# Designing a nanobody against a Vibrionaceae chemotaxis protein

The target was a chemotaxis protein from Vibrionaceae, or possibly one domain of it.

Target sequence: MKLEGLILDDTDIIQETKPARGTGESLTVGKLKLITTNPTNTIEVKISSELWNGGKAGEVLKSCVGQRMQFNVEYKEFSFGNDEGKHVALNGFHLFDLPKAKG

Starting nanobody, numbered sequentially along the chain: QVQLVESGGGLVQPGGSLRLSCAASGFTGPILLDNWYRQVPGQGLEWVTSILYNGRAYYADSVKGRFTVSRDNPKSTVSLQMNSLKPEDTGVYYCMAVTKSYTYEFHWGQGTQVTVSS

Structure prediction before any mutation:
Amino acid sequence: MKLEGLILDDTDIIQETKPARGTGESLTVGKLKLITTNPTNTIEVKISSELWNGGKAGEVLKSCVGQRMQFNVEYKEFSFGNDEGKHVALNGFHLFDLPKAKG
Amino acid sequence: QVQLVESGGGLVQPGGSLRLSCAASGFTGPILLDNWYRQVPGQGLEWVTSILYNGRAYYADSVKGRFTVSRDNPKSTVSLQMNSLKPEDTGVYYCMAVTKSYTYEFHWGQGTQVTVSS
């Protein structure tokens, strides 16, 4: 889906470190804070390790700072149940692909 | 204490013009994004325009070509020049400032009435 938003500042493009399974190595992912205009809100968009690409995605996103544009996002509902039928839901917006900077 | 005060509203005939101003005071840091919204009778709050601190501006399709937003950074004011006004532009116009301390904060003015009627 398309989400209209504005990256207001470089500090809204965030690298996060997560532990990788079984190796002791860290996995890097991205996080993006967008300002929307209708309604006005702050929306967090997660960026997978694959799309974050070791930080190279951050440089593309920095070129979009100050540009009101459409971001291609996916709202993921991630739920899992244990064998006892208890459900845990992890929901949020995820960046589907990198935007193309115009101009 | 932070404050935004709109001014310049009034009664104008269709095809006329008004210039709104939004004066900011009491802010300890920069205003990163200034906005104009309007409350149209019988409808919800509608985004009209935004302007970044560097002067880049964005407009709703309904006002493009008729409205111009501008900043005067030394005076801490934002202005909205409204030309070719239509009855559907009638409403209460609010300015809103976006600032960042630890989180983004949204600051609203009290609104100014614009009435477009023959």

All structures and effects described here were computed from predicted interfaces, and none was measured.

## CDR2 and the target's G66–R68 loop

The first variant carried Y58D in the binder's CDR2, where Y58 had packed against target Q67 and R68 and hydrogen-bonded to the backbone of G66 and R68. Predicted binding was stronger, and this became the current lead. D58 kept only the packing on R68, but binder S50 gained a hydrogen bond to that arginine and binder R56 settled against target Q67. A short acidic side chain may have suited the nearby positive charge while leaving its neighbours room.

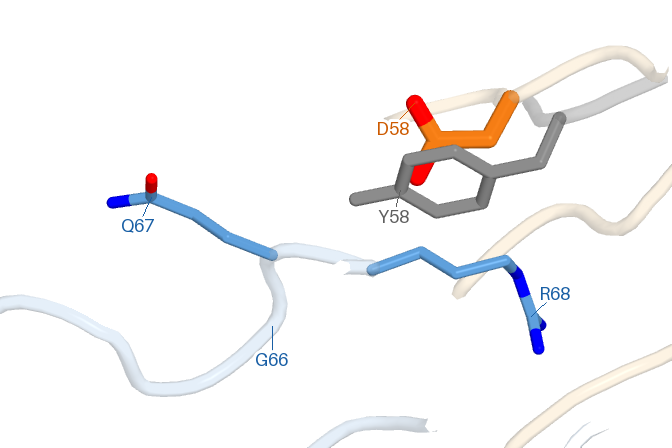
Y58D beside target G66, Q67 and R68, with the old side chain gray, the new one orange and target residues blue. Here and below, any dashes link polar atoms that lie close in one sampled model; the description keeps to bonds found in a majority of the models.

D58E lengthened the side chain resting on target R68 by one carbon. It ranked lower than the current lead. E58 formed a salt bridge with R68, but binder Y37 and W108 stopped packing on target T40. Charge pairing alone was evidently not enough, perhaps because the longer side chain altered how the binder sat.

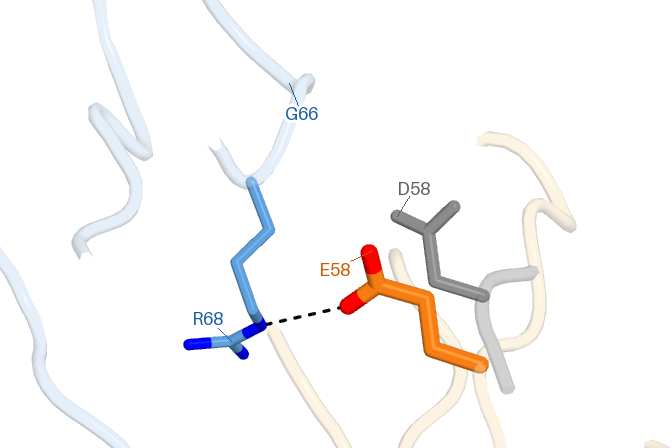
D58E with target G66 and R68.

N54Y replaced a CDR2 asparagine that had no lasting contact with the target. The ranking was essentially unchanged, so the current lead stayed. Y54 made no steady contact either.

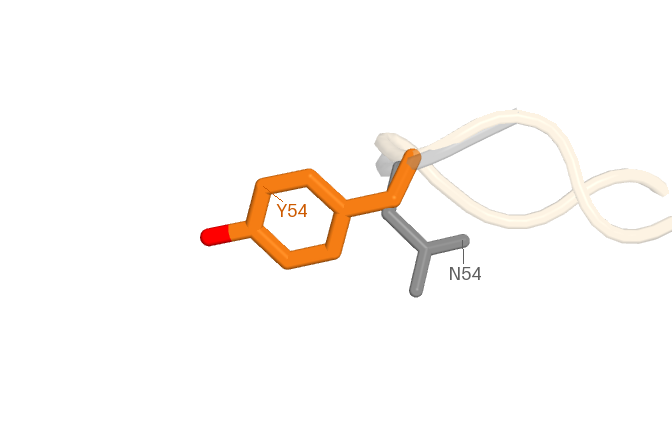
N54Y, with no target residue near enough to show.

## Positions across the three CDRs

In D34H/R56I, the binder's D34 in CDR1 had been free of steady contacts, while R56 in CDR2 had lain against target G66 and Q67. The pair underperformed in silico. H34 remained unengaged, and I56 only grazed G66. A short, branched side chain probably followed this loop less well than arginine, although neither mutation was tested alone.

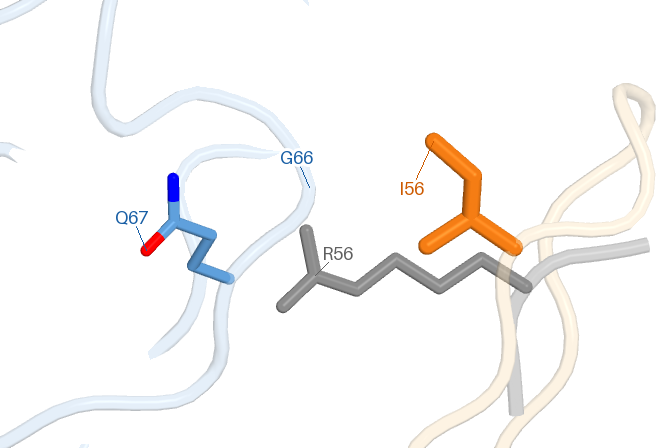
R56I with target G66 and Q67.

D34H/K100R combined the same CDR1 mutation with one in CDR3, where K100 had hydrogen-bonded to target T11 and formed a salt bridge with D12. This variant was expected to be a weaker binder. R100 kept both interactions and H34 added none. Elsewhere, binder D58 gained a salt bridge to target R68 and W108 left target T40, so the contacts offered no clear explanation.

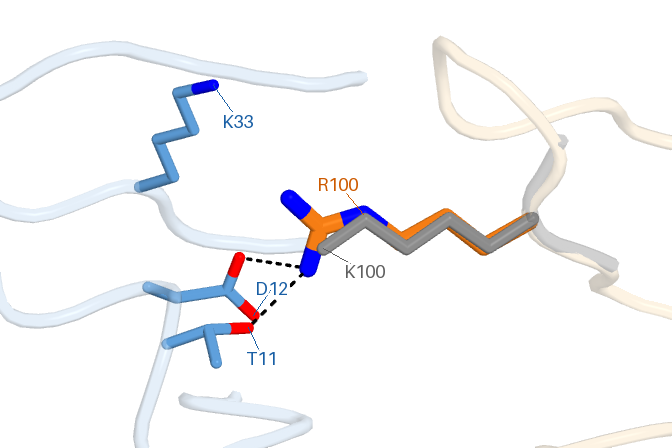
K100R with target T11, D12 and K33.

R56N/T103P changed the arginine lying on target G66 and Q67, along with a CDR3 threonine that had no stable partner. It ranked far lower, and the complex could not be modelled with confidence. Asparagine may have been too short, or proline may have distorted CDR3.

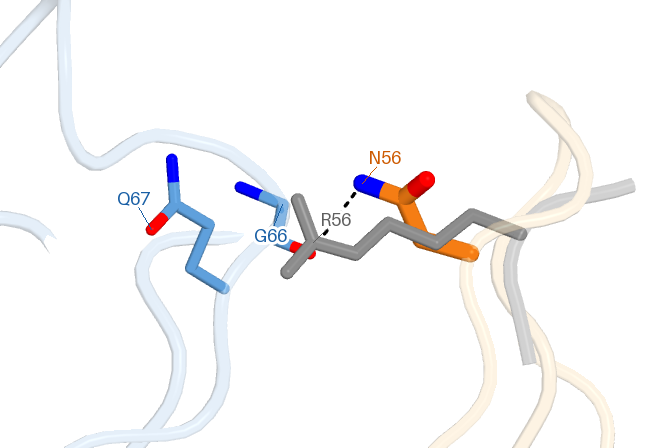
R56N with target G66 and Q67.

G29L added a side chain at a CDR1 position that had not engaged the target. Predicted binding was weaker. L29 found no partner either, and the contacts did not account for the drop, though the loop may have needed glycine's flexibility.

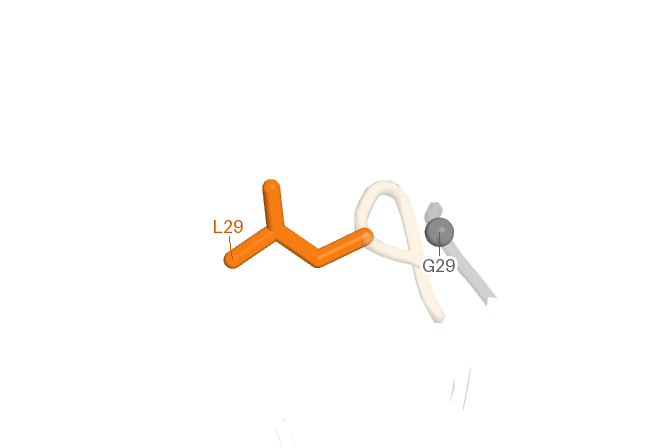
G29L, with no target residue within drawing distance.

N54Y/R56I/V98I altered the unengaged N54, the R56 resting on target G66 and Q67, and V98 in CDR3, which had brushed target L8. The current lead outperformed it in silico. Neither Y54 nor I56 held a steady contact, and I98 only skimmed target L8 and I35. Losing the arginine was a plausible cause, since every variant that replaced it fell behind, though always alongside other mutations.

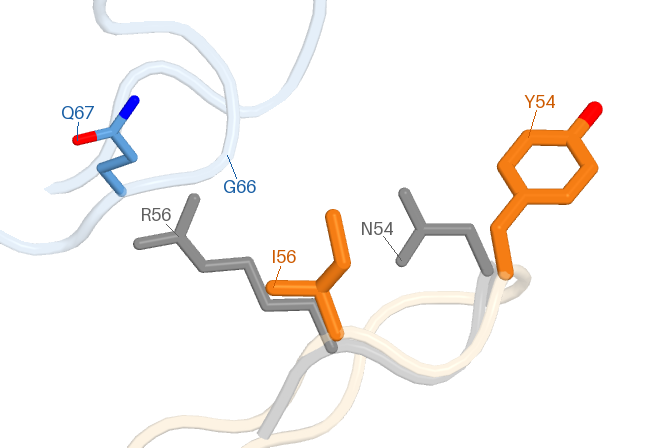
R56I and N54Y with target G66 and Q67.

S50G/R56L/Y104V replaced three contact residues. S50 had hydrogen-bonded to target R68, R56 had covered G66 and Q67, and Y104 in CDR3 had packed on target L8, D12 and I35 while hydrogen-bonding to D12. The variant ranked lower. G50 lost its contact, L56 reached only G66, and V104 packed on target I35 and T42. Binder K100 gained a salt bridge to target D9, which apparently did not offset the combined losses.

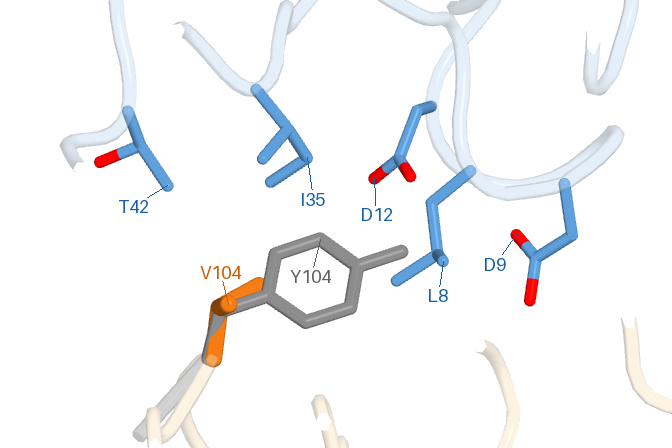
Y104V with target L8, D9, D12, I35 and T42.

## Around target L6, L8 and I35

L33W/S50N enlarged both L33 in CDR1, which had lightly touched target L6, L8 and R68, and S50, a hydrogen-bond partner of R68. Predicted binding was much weaker, with no reliable docked arrangement. Crowding near R68 was a possible cause, but it could not be assigned to either mutation.

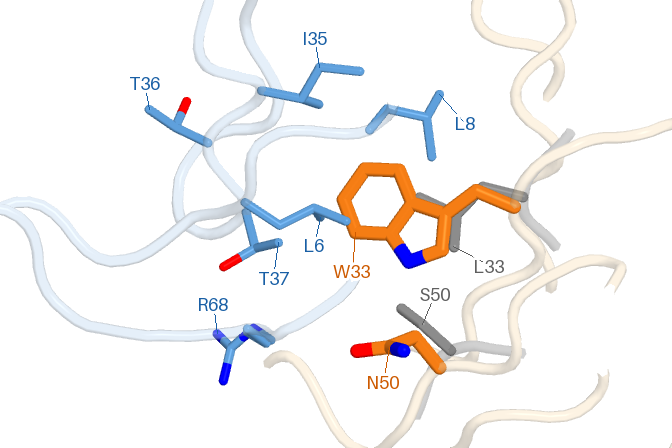
L33W and S50N with target L6, L8, I35, T36, T37 and R68.

L33A/N54Y/V98I shrank the same leucine, replaced the unengaged N54, and enlarged the valine that had brushed target L8. It outperformed the current lead in silico and took its place. A33 only grazed L8, Y54 still had no steady contact, and I98 packed on target I35. Binder Y37 moved from target T37 and T40 to a hydrogen bond with R68, and R56 bonded to the backbone of target V65. N54Y and V98I had fared worse when paired with R56I, suggesting that keeping the arginine, trimming L33, or both had helped.

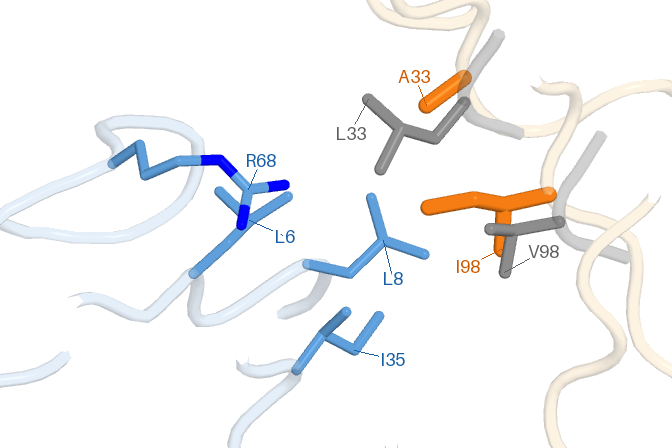
L33A and V98I with target L6, L8, I35 and R68.

L52K put a charge on the CDR2 position that had packed against target G66. It ranked far below the current lead, and its placement on the target was uncertain. Lysine was probably costly to bury beside the nonpolar target L6 and L8 and the positively charged R68.

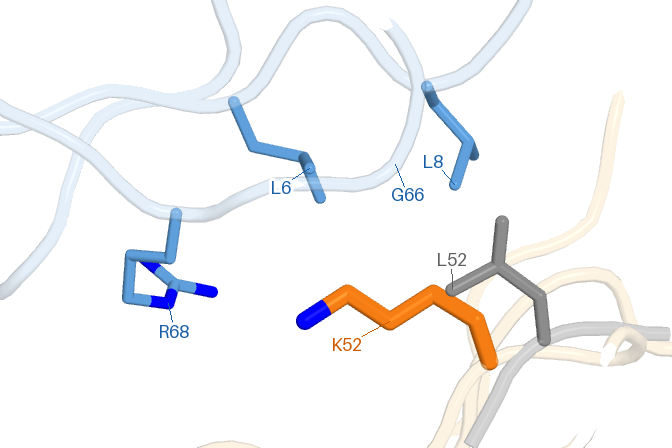
L52K with target L6, L8, G66 and R68.

D58H/I98V replaced the aspartate now hydrogen-bonded to the backbone of target R68 and the isoleucine packed on target I35. It was expected to be a much weaker binder. The nanobody shifted, with H58 packing on R68 and bonding to the G66 and R68 backbone, much as tyrosine had. V98 only skimmed target L8 and I35, and binder F106 also lost I35. A ring at 58, looser packing at 98, or both could have been responsible.

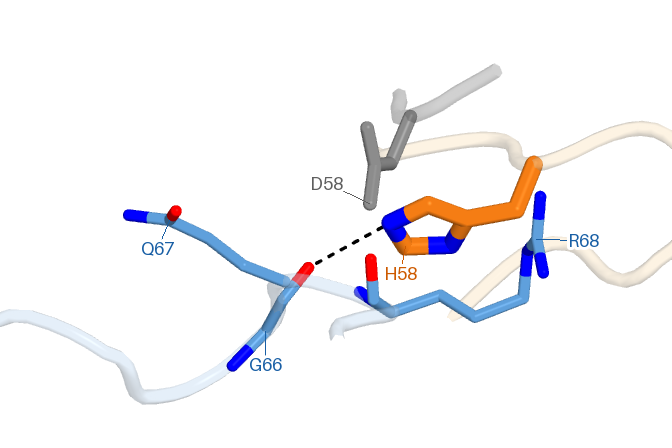
D58H with target G66, Q67 and R68.

D34H/L52M changed the noncontacting D34 and the leucine on target G66. Predicted binding was stronger, making this the current lead. M52 spanned target L6 and G66, while H34 had no steady partner. In the binder's framework, Y37 left target R68 to hydrogen-bond with T40 and the T37 backbone, and the L45 backbone bonded to target N38. Flexible, uncharged methionine seemed the likelier contributor, although no variant isolated it.

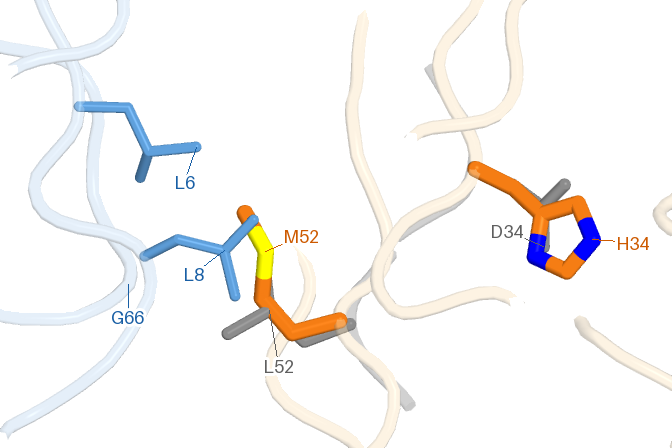
L52M and D34H with target L6, L8 and G66.

I98L moved the branch point of a side chain that by now packed on both target L8 and I35. The variant underperformed badly in silico. L98 made only glancing contact with target I35 and T40, binder M52 lost G66, and the framework bonds to target T37 and N38 disappeared. Since the two residues are isomers, shape probably mattered more than hydrophobicity alone.

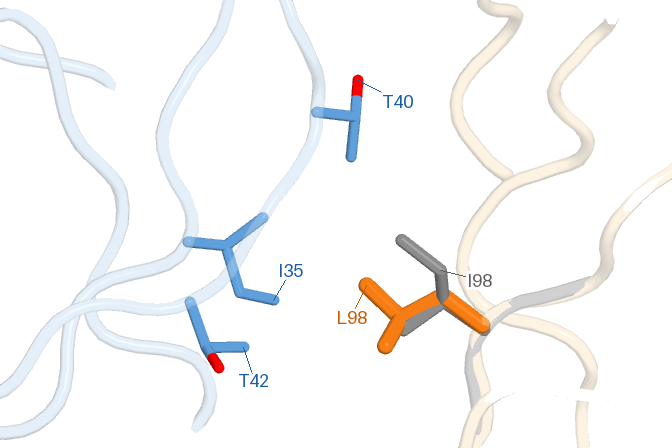
I98L with target I35, T40 and T42, the old binder overlaid on the new pose.

In L32R/Y54F/I98V, L32 in CDR1 had packed on target L8, and I98 on L8 and I35. Y54 had by now come to rest on target G66 and hydrogen-bond to the L8 backbone. The variant ranked far lower and gave no trustworthy model of the complex. A charge beside L8, the missing hydroxyl and the smaller valine could each have contributed.

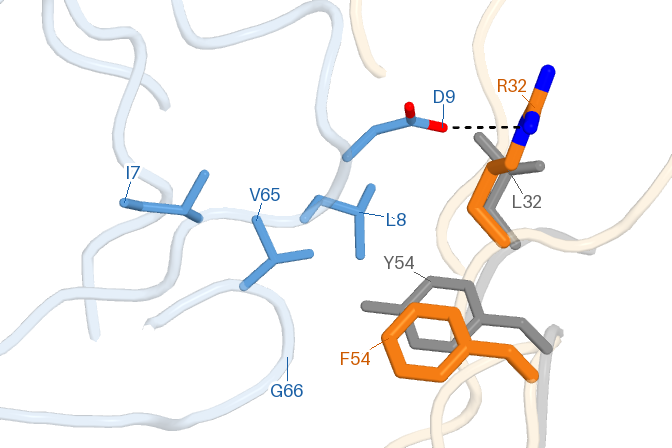
Y54F and L32R with target I7, L8, D9, V65 and G66.

## The whole interface

The best design carried L33A/D34H/L52M/N54Y/Y58D/V98I. It ranked far higher than the starting nanobody, and its interface was predicted with confidence.

Final sequence: QVQLVESGGGLVQPGGSLRLSCAASGFTGPILAHNWYRQVPGQGLEWVTSIMYYGRADYADSVKGRFTVSRDNPKSTVSLQMNSLKPEDTGVYYCMAITKSYTYEFHWGQGTQVTVSS

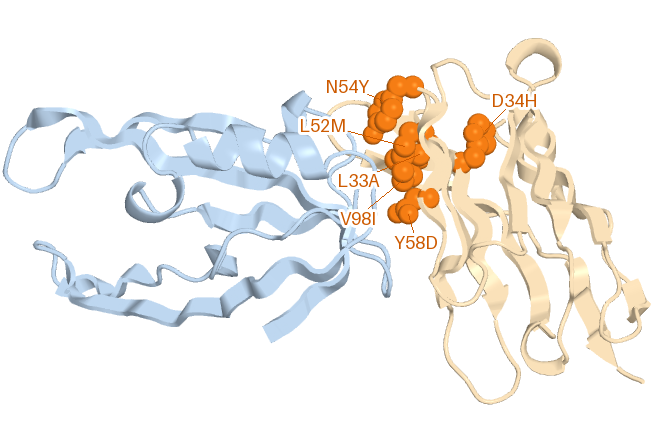
The final complex, with the target pale blue, the binder pale orange and side chains that differ from the start as orange spheres.

The predictions favored nonpolar cover for target L6, L8 and I35, supplied by binder L32, M52, Y53, I98, Y104 and F106. Position 98 was best served by isoleucine and position 52 by an uncharged, hydrophobic chain. Tyrosines also supplied hydrogen bonds: Y53 to target D9, Y54 to the L8 backbone and Y104 to D12.

Along target V65–R68, the models favored a long arginine at binder position 56 and a short aspartate at 58, with binder N35 and W47 also meeting R68. Framework Y37 and L45 held the target's T37–T40 stretch.

The predictions argued against lysine at 52, leucine at 29 or 98, and glutamate at 58 despite its salt bridge. Less certainly, because these mutations came in combinations, they also disfavored replacing R56 or Y104, adding bulk at 33 and 50, and placing a charge at 32.